The target is an archaeal type II toxin-antitoxin system PemK/MazF family toxin.

Target sequence: MADEPAFERGHVIWHDGLFKTTARPWFVLSDDGHPFHGEEYLVAGVTTTQRPDAIELSETGWVVGGLPEPSYVSPWFVTTLKHADIDQGIGMVTDDLSATVCETVRTYLS

Starting minibinder: SIVKRRRLADVFFRPMPPHLPPEEQIRRIKNKIKYAESVIKLAKKNPDDPEIQEEGKIMKKKLKILKKYLKKAEAGELDPKEIKKMNKALSKV

The predicted pose of the binder on its target:
């Protein structure tokens, strides 16, 4: 929708994926510093599989919303999603949890 | 912030497409229910915050609608006409 607000860093959203293997929740990494904020977002994948260095979306880490199963951000699993391809919002996490996720992603880039 | 949270609600209650498969209907309605319940819980934790109290009241109304339509979805009775009714009912709250 052209009038919808942008997603922001710390939002968790759902994208169904064209091939089902990409259908999952995604954690929004970018904010209004993104040159196409509101149209595109840098995101990290969310899964139910706990792996080393994955970041738990703990019950206390949600400000609003949540996921039905224990879920983890994979900070190495980064891509771009278009706003038009996002199917719905799921929730928003605390600033502390967002900072942890974003700092972890940064460590894989430099 | 309160502004960031309120703007998120507008996106969470985006109209559901009318031609989704049944399992997708159920998943999307359950996600909206979980969101509504979390806002209601937040309102209970913050009794002196008038903005979250108002958000909680709105979410209680949406939750009632969502539970009605979840039952229809689980029964296989949520056709495109019913989805449009649900979307309209949610938007009026």

All structures and binding outcomes here are computed, and none is measured.

## Step 1: V11I and R28Y

Computed for V11I with R28Y: tighter binding than the parent, the best design so far. In the binder's first helix, I11 keeps valine's contacts with target P5 and F7, adding E4 and a backbone hydrogen bond to G89. In the second helix, Y28 gives up salt bridges to target D16 and D87 but still lies against Q88. Both replacements are kept, though neither can be credited alone.

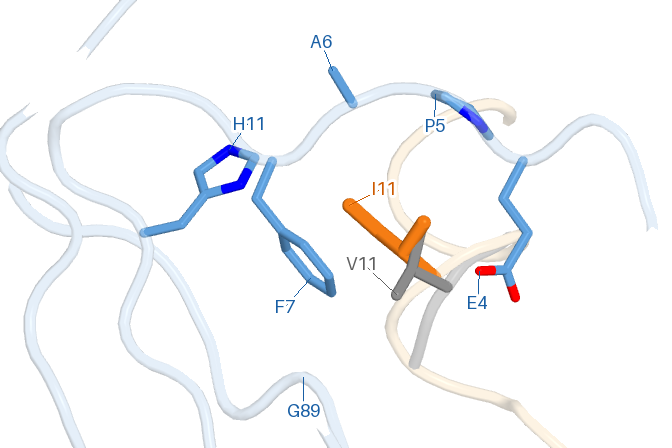
V11I near target P5, F7 and G89, with the old side chain gray, the new one orange and target residues blue. Throughout, dashed lines are the polar contacts of just the one model drawn; only those that persist from model to model count as bonds in the text.

## Step 2: S1N and F12Q

S1N with F12Q is predicted to reduce affinity sharply relative to the parent. Binder S1 only grazes the target, whereas F12 covers target H11, G89, I90 and G91. The variant has no reliable docked structure. Losing the aromatic ring is the likelier cause, although it is not tested separately.

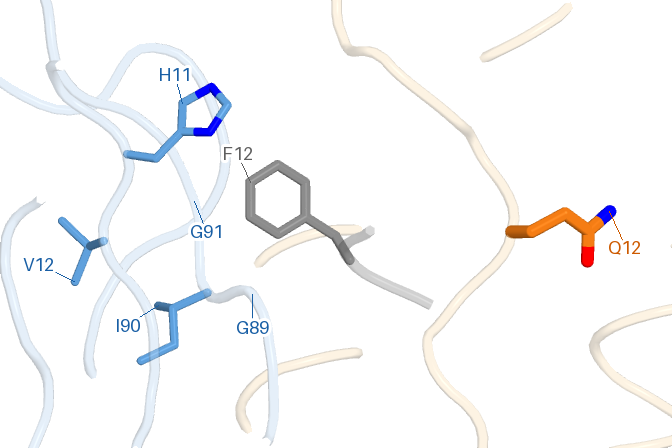
F12Q, laid onto the parent's pose, beside target H11 and G89 to G91.

## Step 3: Y35A

Consider Y35A: predicted affinity falls far below the parent's. In the second helix, tyrosine rests on target V64 and G65. With alanine, the binder cannot be placed confidently, which suggests that a methyl group is too small to cover this patch.

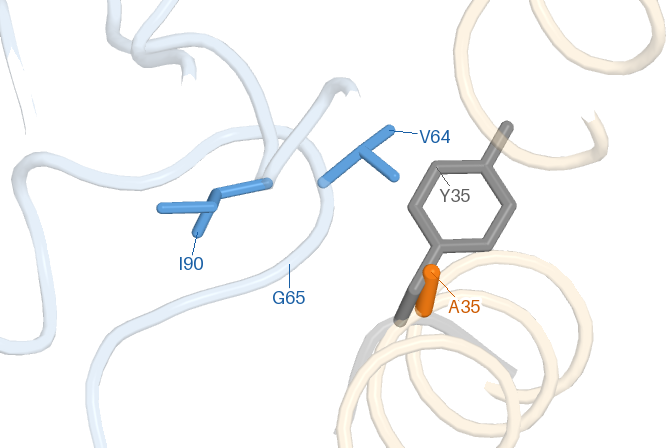
Y35A beside target V64, G65 and I90.

## Step 4: R14E and R27H

In simulations, the variant carrying R14E and R27H binds much less favorably than the parent. Binder R14, in a loop, forms a salt bridge with target E4 and hydrogen bonds to H83 and the I86 backbone. Binder R27 meets target W14 and D16. No dependable pose remains; both arginines face acidic residues, so either replacement could be responsible.

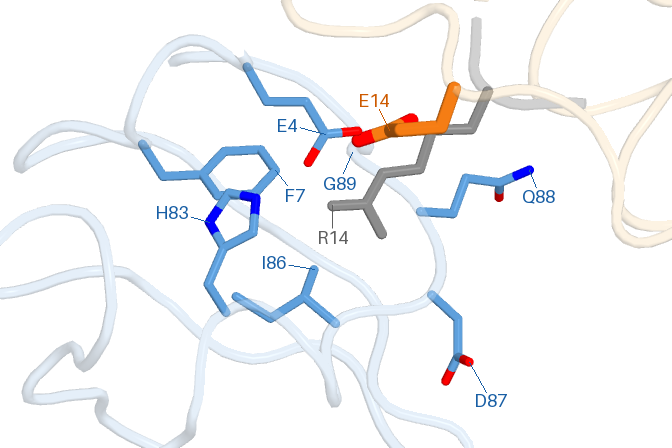
R14E among target E4, H83 and I86.

## Step 5: N31F

Computed for N31F: much tighter binding. Midway along the second helix, asparagine's hydrogen bond to target Q88 gives way to a ring lying against W14, L67, Q88 and I90. Burying this largely hydrophobic surface probably outweighs the lost polar contact. The variant becomes the parent.

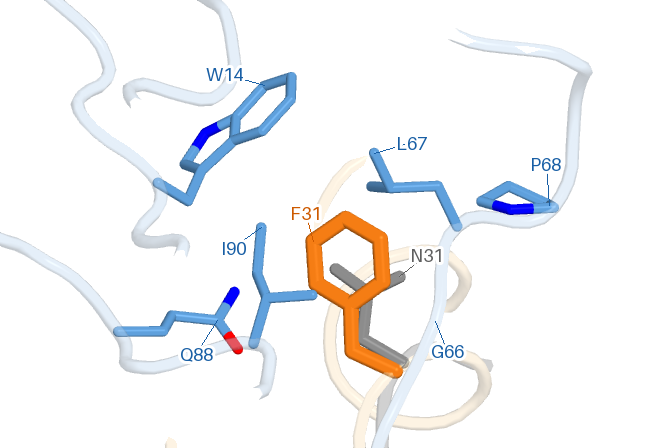
N31F among target W14, L67, Q88 and I90.

## Step 6: R14I

R14I, compared with the parent, is predicted to reduce affinity. Isoleucine loses the salt bridge to target E4 and the hydrogen bond to the I86 backbone, and merely brushes D87 and Q88. Binder I11 also loses contacts. The site appears to need arginine's reach and charge.

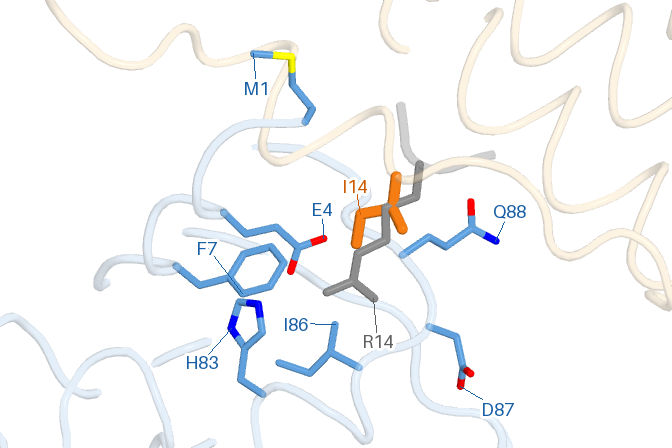
R14I near target E4, I86, D87 and Q88.

## Step 7: R27A

With R27A, predicted affinity drops below the parent's. The long arginine side chain lies against target W14, while alanine makes no lasting contact. Uncovering the tryptophan plausibly accounts for the loss.

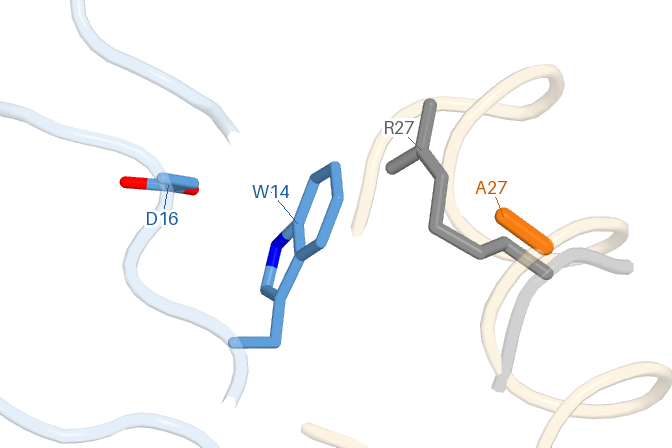
R27A beside target W14 and D16.

## Step 8: K34D

The modelled K34D variant binds less favorably than the parent. Lysine reaches from the second helix across target G66 and L67; aspartate only skims G65, and binder Y35 loses its contact with that glycine. A short carboxylate is probably a poor substitute for lysine's aliphatic stem.

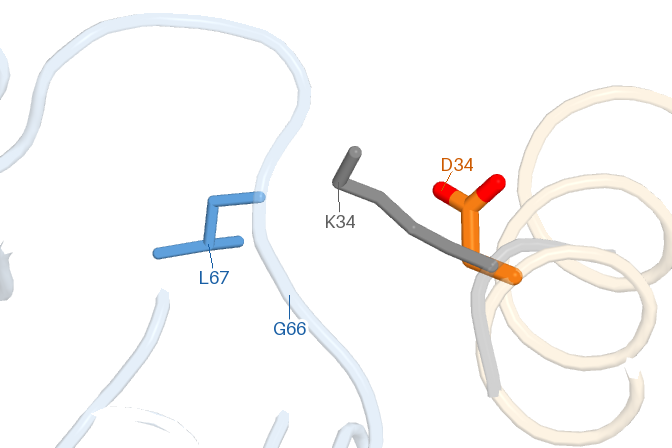
K34D beside target G66 and L67.

## Step 9: E24M

Computed for E24M: essentially unaltered binding. Methionine removes a negative charge near target D16 and touches W14, but binder I11 and K32 lose hydrogen bonds to the target's G89 backbone. These changes may cancel, and the parent is retained.

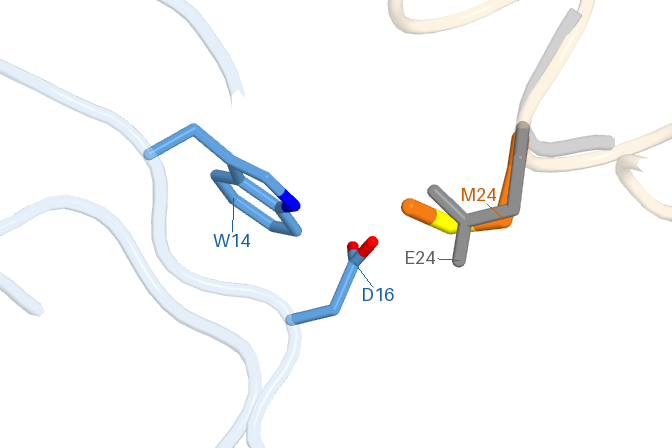
E24M beside target W14 and D16.

## Step 10: F13M

F13M is predicted to enhance affinity over the parent, and is carried forward. Neither side chain at this loop position touches the target consistently. Contacts along the binder's second helix shift in both directions, and do not explain the gain.

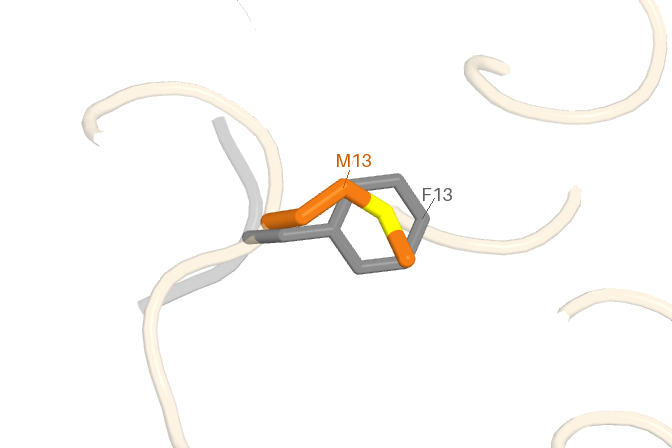
F13M, with no target residue close enough to be drawn.

## Step 11: S38E

Consider S38E: predicted affinity is greatly lowered. In the second helix, serine sits against target V64 and hydrogen-bonds to the G65 backbone. Glutamate yields no trustworthy pose, presumably because a larger, charged group cannot fit so close to the target's loop.

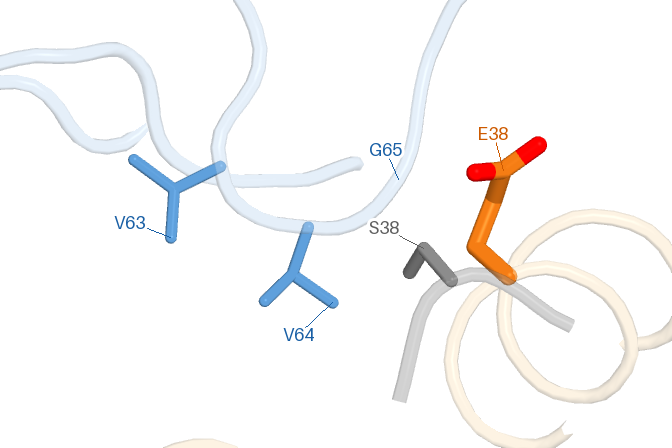
S38E beside target V63, V64 and G65.

## Step 12: Y28R

In simulations, the Y28R revertant binds about as favorably as the parent. Arginine exchanges contacts with target Q88 for salt bridges to D16 and D87, while binder R27 loses its own bridge to D16. The two arrangements seem comparable, and tyrosine stays.

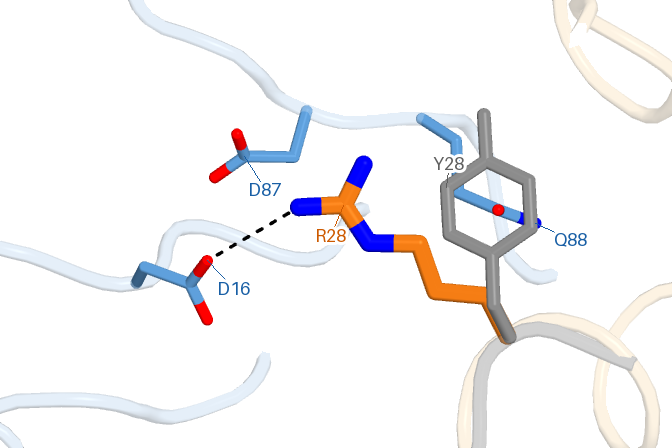
Y28R near target D16, D87 and Q88.

## Step 13: Y35M

Computed for Y35M: binding much like the parent's, so it is not adopted. Methionine maintains the contact with target V64. Taken with Y35A, this suggests that the position needs nonpolar bulk, which need not be aromatic.

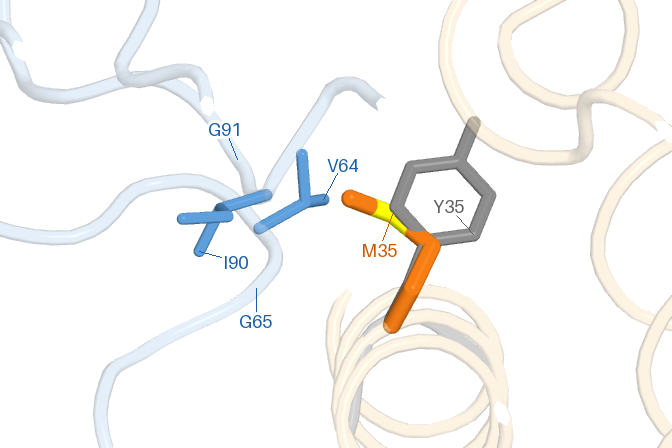
Y35M beside target V64 and G65.

## Step 14: I11V

I11V is predicted to roughly preserve the parent's affinity. Valine still meets target P5 and F7, although the E4 contact and the G89 hydrogen bond disappear. Isoleucine is retained, but neither replacement from step 1 appears essential when reverted singly in this background.

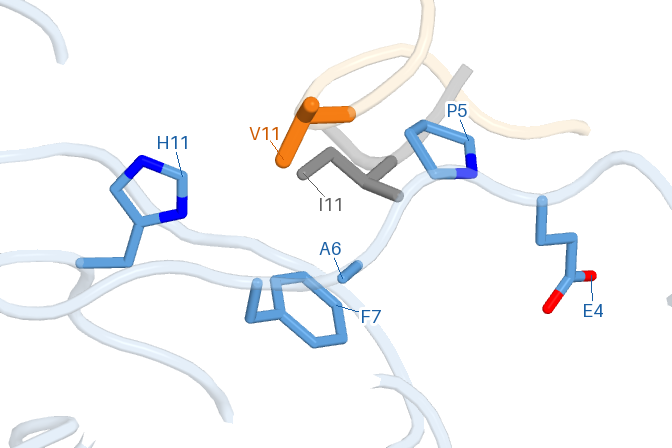
I11V beside target E4, P5 and F7.

## Step 15: R7E and L42M

With R7E and L42M together, predicted affinity is lowered relative to the parent. In the first helix, R7 hydrogen-bonds to the target's D3 backbone and rests on P5, which glutamate scarcely reaches. Binder M42 gains a contact with target V63. Placing a carboxylate near the target's acidic N-terminus may be the cost, but the effects are not separated.

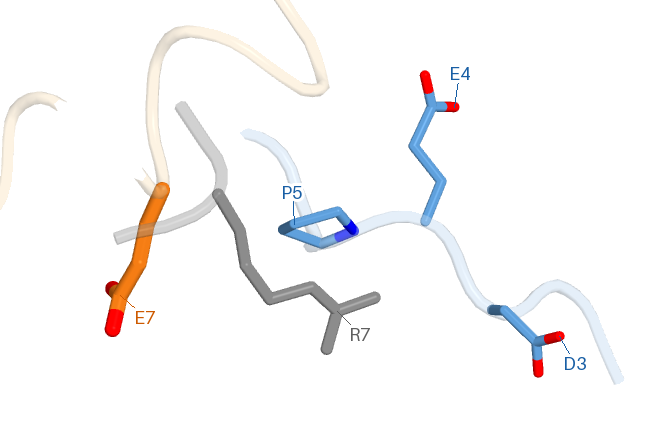
R7E beside target D3, E4 and P5.

## Step 16: F31M

The modelled F31M variant binds far less favorably than the parent. Methionine keeps target W14 and I90 but loses L67 and Q88. Since asparagine also fares much worse here, the site seems to favor a broad, rigid ring over hydrophobicity alone.

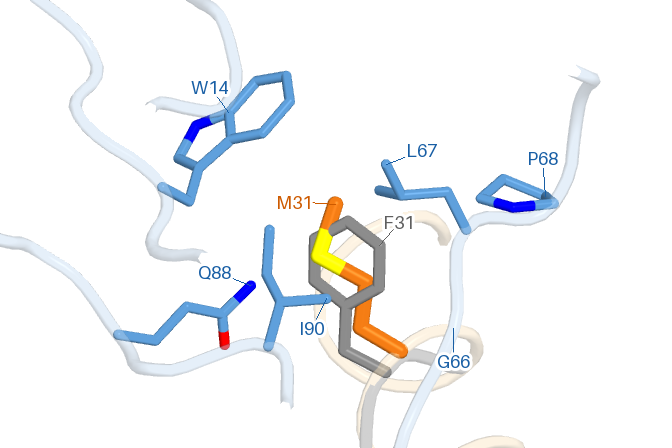
F31M among target W14, L67, Q88 and I90.

## Step 17: M16I

Computed for M16I: tighter binding, and the replacement is kept. In the binder's loop, methionine has no stable target contact, and isoleucine only grazes target Q88. Binder Y28 gains contacts with target W14 and D16, and binder K32 with Q88, while others are lost. The benefit may therefore be indirect.

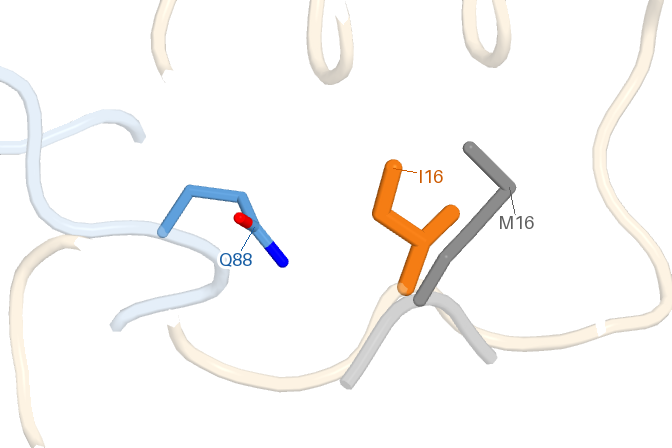
M16I near target Q88.

## What the predictions favor

The best design carries V11I, F13M, M16I, R28Y and N31F. Its interface is modelled with confidence, and it is predicted to bind far better than the starting design.

Final sequence: SIVKRRRLADIFMRPIPPHLPPEEQIRYIKFKIKYAESVIKLAKKNPDDPEIQEEGKIMKKKLKILKKYLKKAEAGELDPKEIKKMNKALSKV

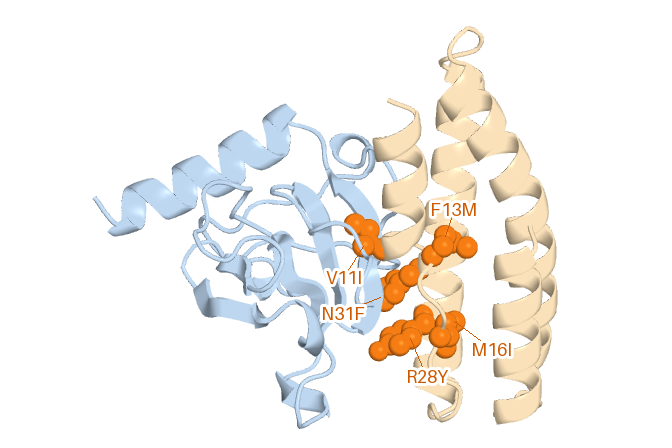
The final complex, with the target pale blue, the binder pale orange and side chains that differ from the start as orange spheres.

The predictions favor an aromatic ring at binder position 31, over target W14 and I90, with a long side chain such as binder R27 also covering W14. Along the target's V64 to L67 loop, they favor a long aliphatic stem at binder position 34, nonpolar bulk at 35 and a small hydrogen-bonding residue at 38. Binder R14 suits target E4 and the I86 backbone, and either isoleucine or valine at binder position 11 suits target P5 and F7. Binder F12 and R7 seem worth keeping, though each is tested only in a pair. Positions 24 and 28 tolerate the alternatives tried, while the loop favors M13 and I16 for reasons that remain unclear.

The changes to avoid, by these predictions, are alanine at binder positions 27 or 35, acidic residues at 34 or 38, and the loss of R14 or the ring at 31.